The surface this nanobody covered on its target, a plasmid stabilization system protein from Planctomycetota, was largely helical, with the N-terminal strand running along one edge. It offered a mixture of acidic, aliphatic and basic side chains. All structures and binding outcomes here were computed by a structure prediction model, and none was measured in an assay.

The target sequence was: MAEVVYAPEADDDLESIVGYIARDKPTAAREWLLKLRETCETIATQSGVGEERKGFGIPGCSSFSVGQYVVFFRPIEGGIEVSRVIHGSRDM

The starting nanobody was: EVQLVESGGRLVRTGGSLRLSCAASGFTSSIKNMGWFRQAPGKEREVVAAILVKFNIPTHASFVKGRFTISRDNAKNTVYLQMNSLKPEDTAVYYCAASRKISGYPARSYDYWGQGTQVTVSS

Here is the predicted structure of the unmutated complex.
Amino acid sequence: MAEVVYAPEADDDLESIVGYIARDKPTAAREWLLKLRETCETIATQSGVGEERKGFGIPGCSSFSVGQYVVFFRPIEGGIEVSRVIHGSRDM
Amino acid sequence: EVQLVESGGRLVRTGGSLRLSCAASGFTSSIKNMGWFRQAPGKEREVVAAILVKFNIPTHASFVKGRFTISRDNAKNTVYLQMNSLKPEDTAVYYCAASRKISGYPARSYDYWGQGTQVTVSS
């Protein structure tokens, strides 16, 4: 089973986003977090299979979106490490 | 220091129900995630369910879908695992764990562990 590791900064990002959404829409916050986790797990499986996404302007980093948020990650042994989760309406 | 104490494990028949409790004490203000793990003989510990403390957001492993429910007492630092429709393959030592991270997925992300409580499901 591929592994997803969240860096401390990514963990803080997740807490802030969940808190932001949950102020008005707690059910949506739960659904967003579950979707993010599911997507990361799927991507970890693909990274373990070996397709490489170099050259996105951030060395050793790839990204994907969940809703309006962009997840930045890098491959690690047996999976991925998520480094940041940032609102996608900002410049990337 | 955080201490976790599990209780409620016992022998039950197939199809039965059981509720486990985990009480946290000490410096619990740093805890963002609490969860239940289980370990059957000869197997690795696996996550059963976890809950985000601040937001009261539960998640459950797919293999317990619809049968187990994690919950938390808002007035106490106690989490519960309600286990319904128990099967012999649910037989394991159940461990309570706590993390200072909201994203505690693999067992090594959890900082604090209880001693475990045995659940045995007979045919």

Numbering is sequential along each chain and follows no antibody scheme. Each mutant was made from the best design so far, the template, and compared with it.

The first replacement was K101R in the binder's CDR3, where the lysine lay against target D11. Introduced into this binder, it was a neutral change for predicted binding. The arginine stayed on D11 and added a hydrogen bond to the backbone of target Y6, apparently to little advantage, so the lysine was kept.

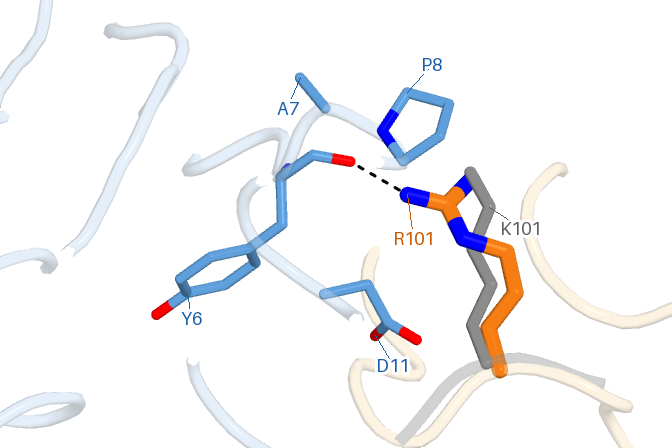
K101R is shown with the old side chain in gray, the new one in orange and target Y6, A7, P8 and D11 in blue. These views use one predicted model apiece and draw its polar contacts as dashes; some don't hold up in repeat predictions, and the text doesn't count them.

S103H changed a CDR3 serine that touched target Y6 and hydrogen-bonded to target D11 through both backbone and side chain. The model suggested that affinity stayed where it was, and the template was unchanged. Histidine rested on Y6 and D11 and kept the backbone bond, so the serine hydroxyl seemed replaceable.

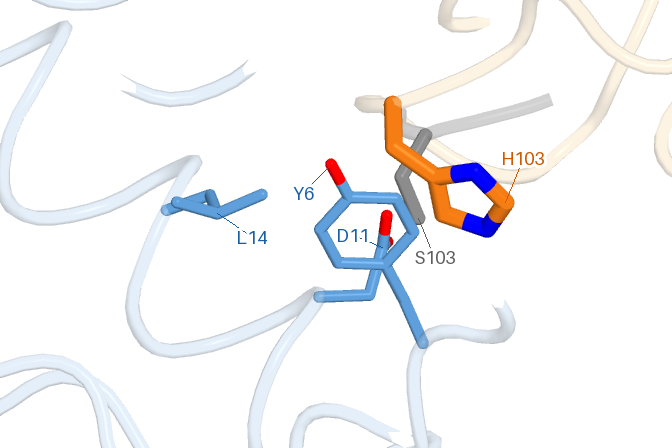
S103H is shown with target Y6, D11 and L14.

In CDR2, I57D put a carboxylate in place of an isoleucine that leaned on target R30. The mutant behaved as a compromised binder in the prediction and was dropped. The aspartate formed a salt bridge with R30 and touched target L34, but the pose shifted. Binder K54 met target V18, while binder F55 left target E15 and G19 for A29 and R30. The new charge pair probably did not repay the loss of the original packing.

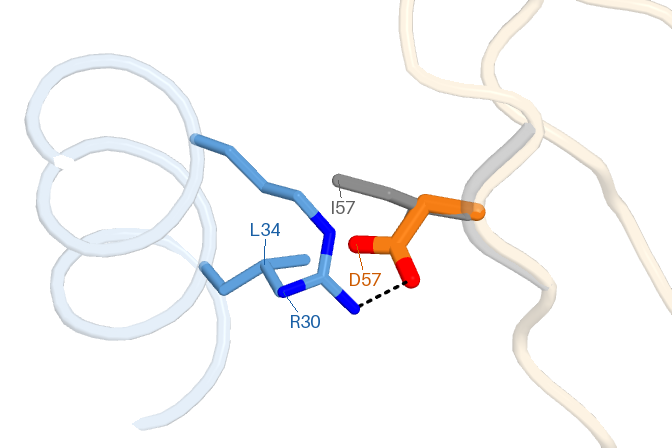
I57D is shown with target R30 and L34, the old binder laid onto the new pose.

I102R replaced a CDR3 isoleucine that sat against target L14 and E15, its backbone hydrogen-bonded to D11. This was a large setback for predicted binding, and the isoleucine stayed. The model could not place the mutant reliably, so there were no new contacts to interpret. A long, charged side chain plausibly fitted badly against L14, even with acidic residues nearby.

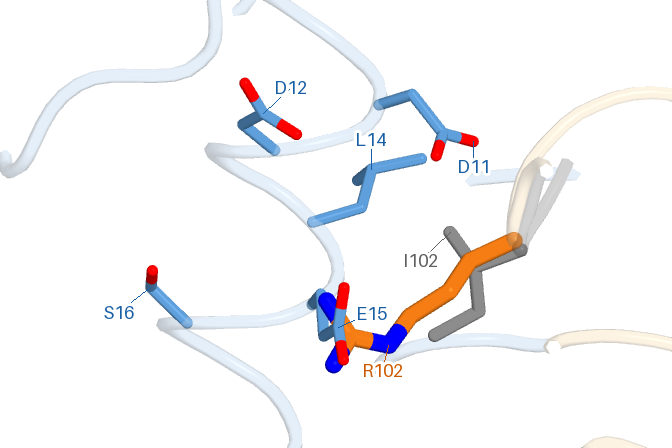
I102R is laid onto the earlier design's pose, with target D11, D12, L14, E15 and S16.

R108N shortened a CDR3 arginine that lay along target E3 and formed a salt bridge with it. Modelled affinity remained about where it had been, and arginine was retained. The asparagine only grazed E3, which suggested that the salt bridge contributed little, as is common when water competes for the charges.

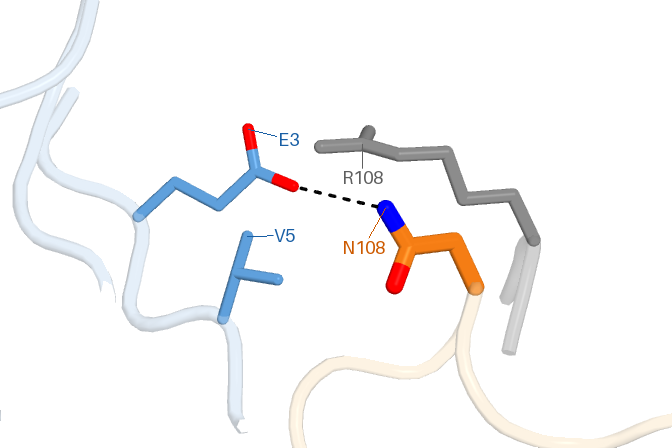
R108N is shown beside target E3 and V5.

S103G removed the binder side chain that touched target Y6 and hydrogen-bonded to D11. In the calculation this mutant behaved as the template's equal, and it was not carried forward. Glycine kept the backbone bond to D11, and binder P106 came against target E3. Serine, histidine and glycine all shared that backbone bond, so it may have mattered more than the side chain.

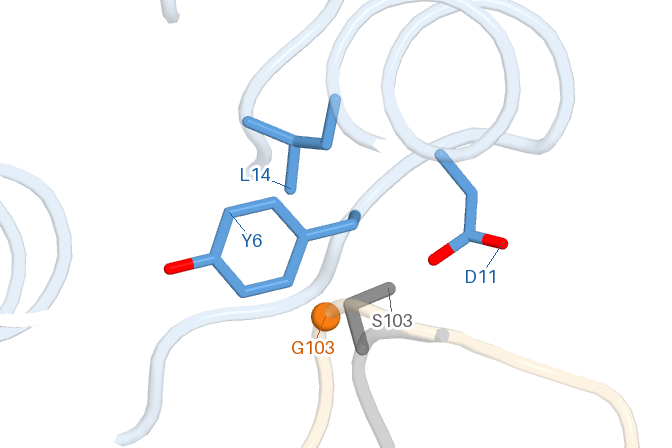
S103G is shown with target Y6, D11 and L14.

F55R exchanged the CDR2 phenylalanine lying across target E15, V18 and G19 for arginine. The replacement was a setback for computed binding and was discarded. No dependable pose emerged. A glycine such as G19 leaves a flat spot on a helix, and a ring probably covered that spot and the neighbouring valine better than a flexible cation could.

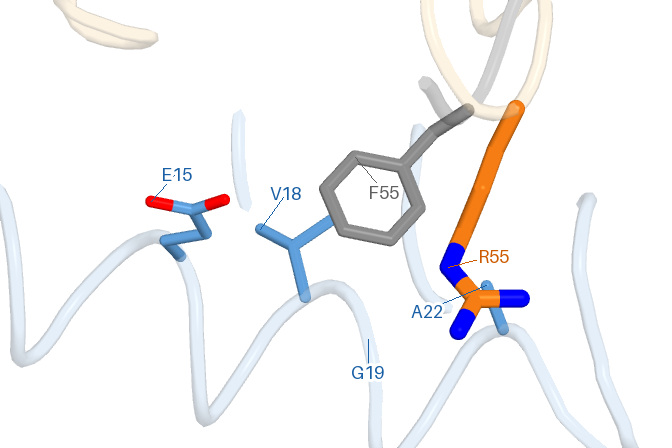
F55R is shown with target E15, V18, G19 and A22.

P106Y replaced a CDR3 proline that had no consistent contact with the target. The model put affinity higher than before, and this mutant became the template. The tyrosine lay against target E3 and V4 on the strand. The added surface could have helped, as could freeing the loop from proline's backbone restraint.

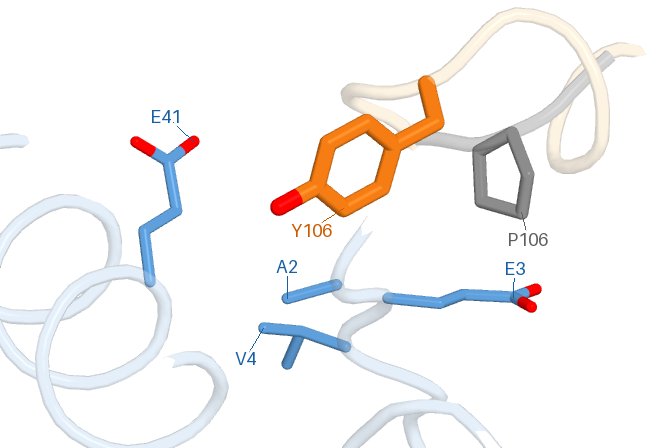
P106Y is shown with target A2, E3, V4 and E41.

In CDR1, N33R changed an asparagine that only brushed target R37. The mutant behaved as an improved binder in the model and became the template, now carrying Y106 and R33. The new arginine found no steady partner on the target, and binder Y105 lost its contact with target E41. The contacts did not explain the gain.

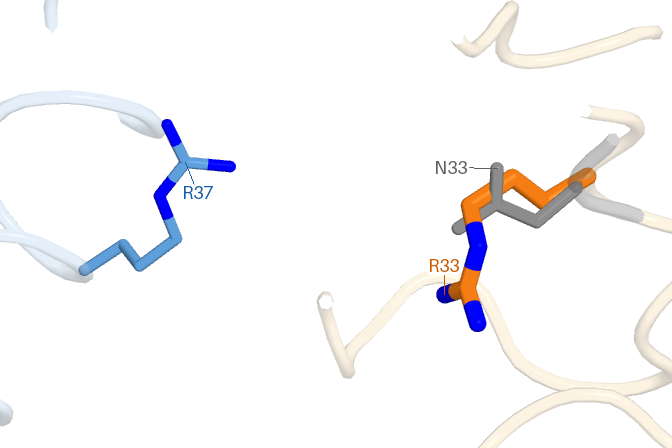
N33R is shown near target R37.

P58E put a glutamate at a CDR2 position in marginal contact with target R30. Introduced into the new template, it was neutral for predicted binding and was not kept. The glutamate's contact with R30 was just as marginal, and the opposite charges formed no salt bridge.

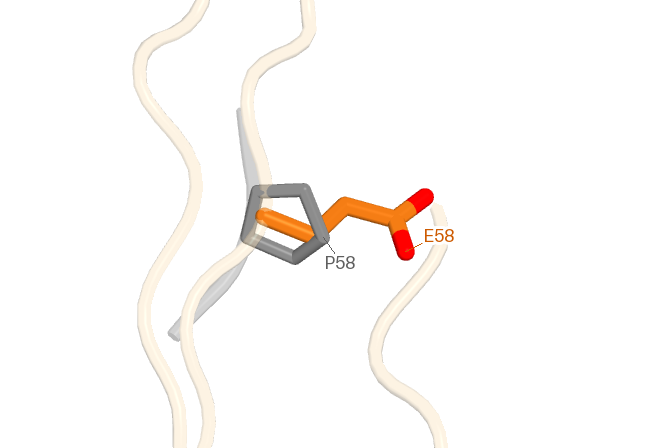
P58E is shown with no target residue close enough to be drawn.

L52D replaced a CDR2 leucine that lightly touched target V18 and L33. The model suggested far lower affinity, and the leucine stayed. The aspartate formed a salt bridge with target R37, which also gained a hydrogen bond to the backbone of binder I102. However, R37 lost its packing with binder Y105 and now lay close to the like charge of binder R33. That rearrangement, along with the cost of a carboxylate beside nonpolar residues, probably outweighed the new bonds.

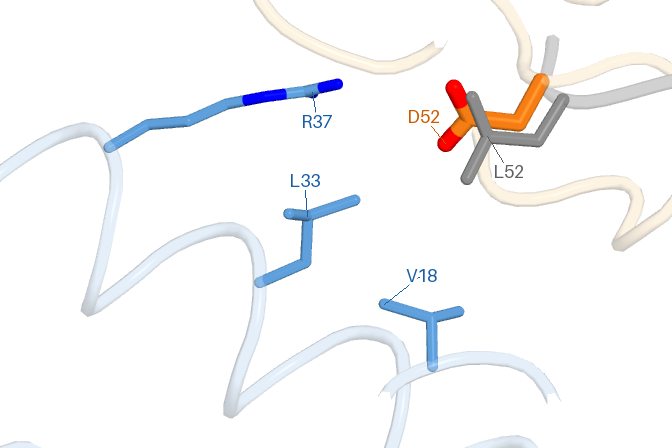
L52D is shown with target V18, L33 and R37.

F55Y added a hydroxyl to the binder ring that covered target E15, V18 and G19. The mutant was predicted to be a compromised binder and was set aside. Tyrosine held on to V18 and G19 but lost E15, while binder Y106 picked up target M1. Since arginine had also fared worse, this patch seemed to prefer a wholly nonpolar side chain.

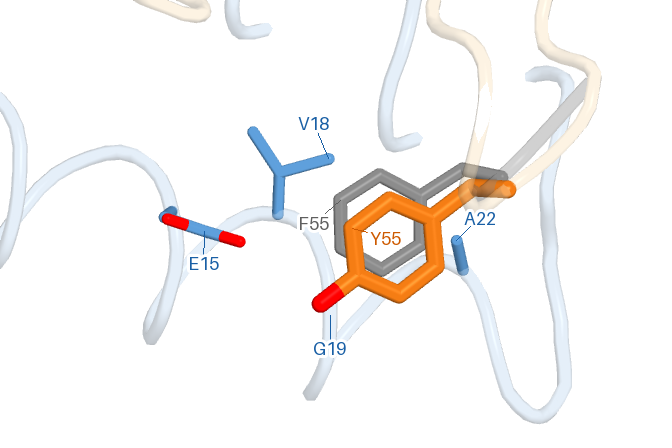
F55Y is shown with target E15, V18, G19 and A22.

K101R was then made in the current template, where the binder's lysine both touched target D11 and hydrogen-bonded to the backbone of Y6. It was again a neutral change for modelled binding, and lysine remained. Arginine kept these contacts and also reached target P8. Either long, basic side chain appeared able to do the job.

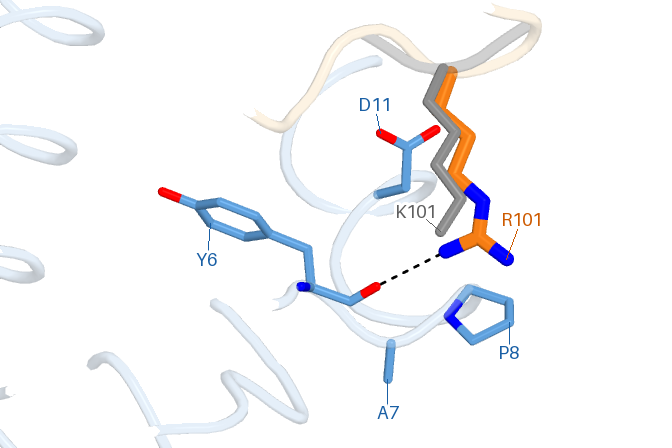
K101R is shown with target Y6, A7, P8 and D11.

G104M gave a side chain to a CDR3 glycine that scarcely reached target Y6. Computed affinity came out lower than before, so the template stood. The methionine settled against Y6, but making room for so long a side chain may have strained the loop.

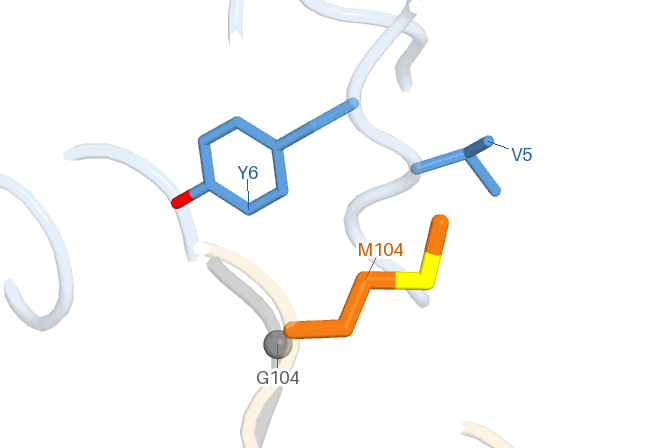
G104M is shown beside target V5 and Y6.

P58I replaced the CDR2 proline at the fringe of target R30 with a branched, nonpolar residue. In the model it behaved as a binder equivalent to the template and was not adopted. The isoleucine made a backbone hydrogen bond with R30, to no evident benefit. Taken with the glutamate result, this suggested a tolerant position.

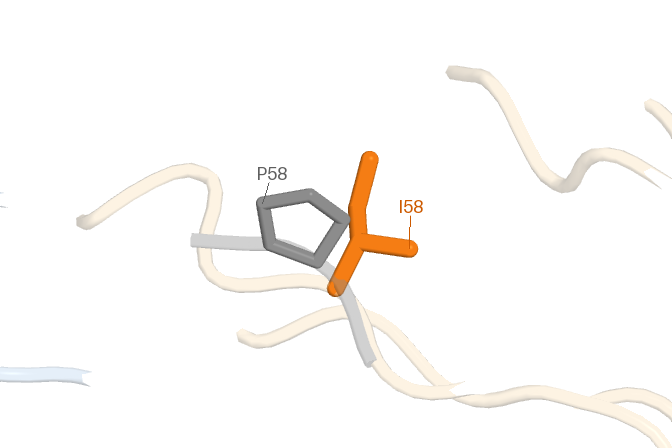
P58I is shown with no target residue near enough to be drawn.

G104L put leucine in place of the binder glycine that skimmed target Y6. It was a setback for predicted binding and was dropped. Like methionine, leucine pressed against Y6, so side chains long enough to pack there seemed to cost more than the contact returned.

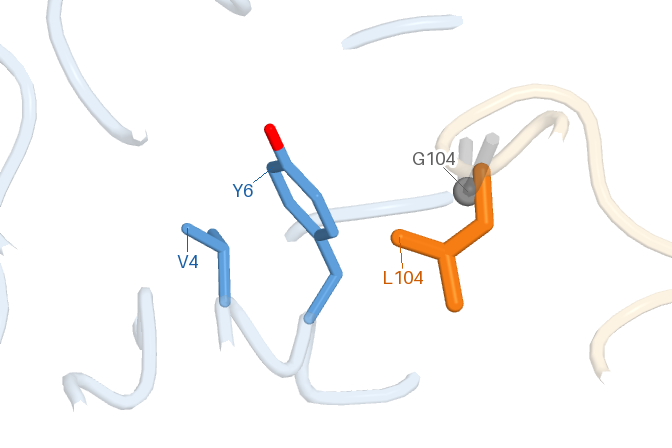
G104L is shown beside target V4 and Y6.

Y106Q replaced the CDR3 tyrosine, which in this template made only a glancing contact with target E41. The model left affinity about where it was, and tyrosine was kept. Glutamine just brushed target M1 and A2. The ring thus looked dispensable here, and the earlier gain may have owed more to losing proline.

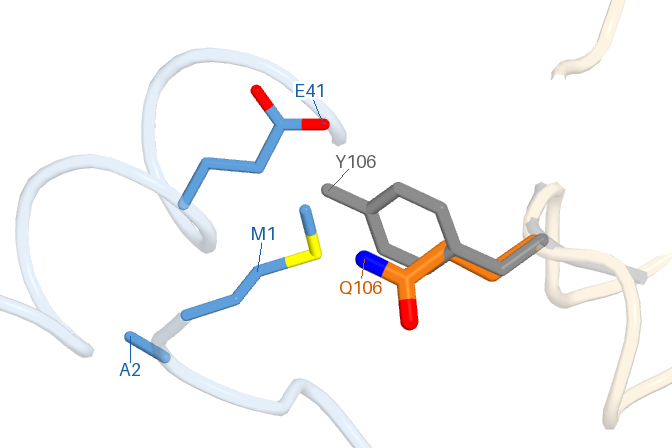
Y106Q is shown with target M1, A2 and E41.

G104V placed a β-branched residue at the binder glycine that barely reached target Y6. The mutant behaved as an improved binder in the prediction and became the template. Valine made no persistent target contact, and binder T59 lost its contact with target L34, so the contacts did not account for the result. Perhaps the compact valine stiffened CDR3 without pressing on Y6 as methionine and leucine had.

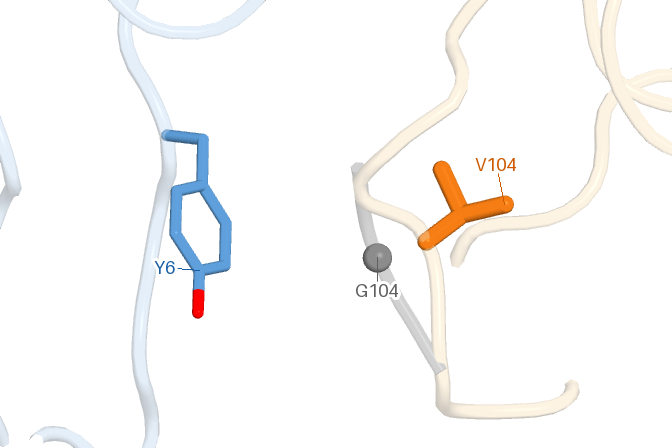
G104V is shown near target Y6.

The best design of the series carried N33R, G104V and P106Y. Its predicted binding ranked far above that of the starting nanobody, although the modelled interface was only moderately confident.

Its sequence was: EVQLVESGGRLVRTGGSLRLSCAASGFTSSIKRMGWFRQAPGKEREVVAAILVKFNIPTHASFVKGRFTISRDNAKNTVYLQMNSLKPEDTAVYYCAASRKISVYYARSYDYWGQGTQVTVSS

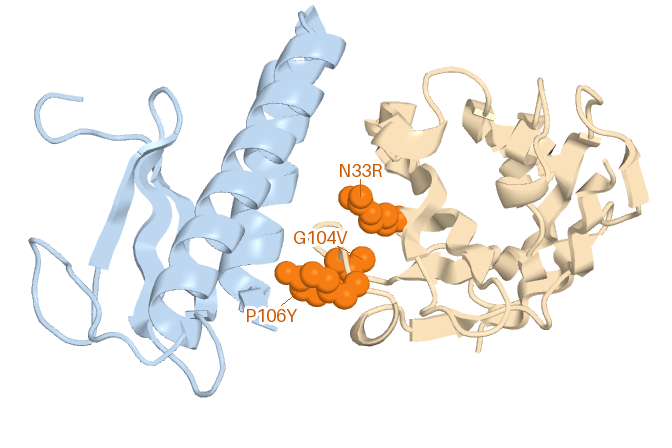
The whole final complex is shown with the target in pale blue, the binder in pale orange and the side chains that differ from the start as orange spheres.

Against this target, the predictions favored nonpolar packing on the helices: binder I102 against target L14 and E15, F55 across E15, V18 and G19, I57 on R30, and L52 near V18 and L33. Around these, in the final model, binder K32 paired with target E15, T59 touched R30, and Y105 lay on Y6 and R37, though none of those binder residues was varied. CDR3 held target D11 through backbone hydrogen bonds from positions 102 and 103, with either lysine or arginine serving at 101. Binder positions 58, 103 and 108 tolerated the replacements tried.

The predictions also favored arginine at binder position 33, valine at 104, and tyrosine or glutamine in place of proline at 106, none of which clearly depended on a direct contact. They disfavored longer side chains at 104, a hydroxyl on the ring at 55, arginine at 55 or 102, and aspartate at 52 or 57, even where that aspartate gained a salt bridge.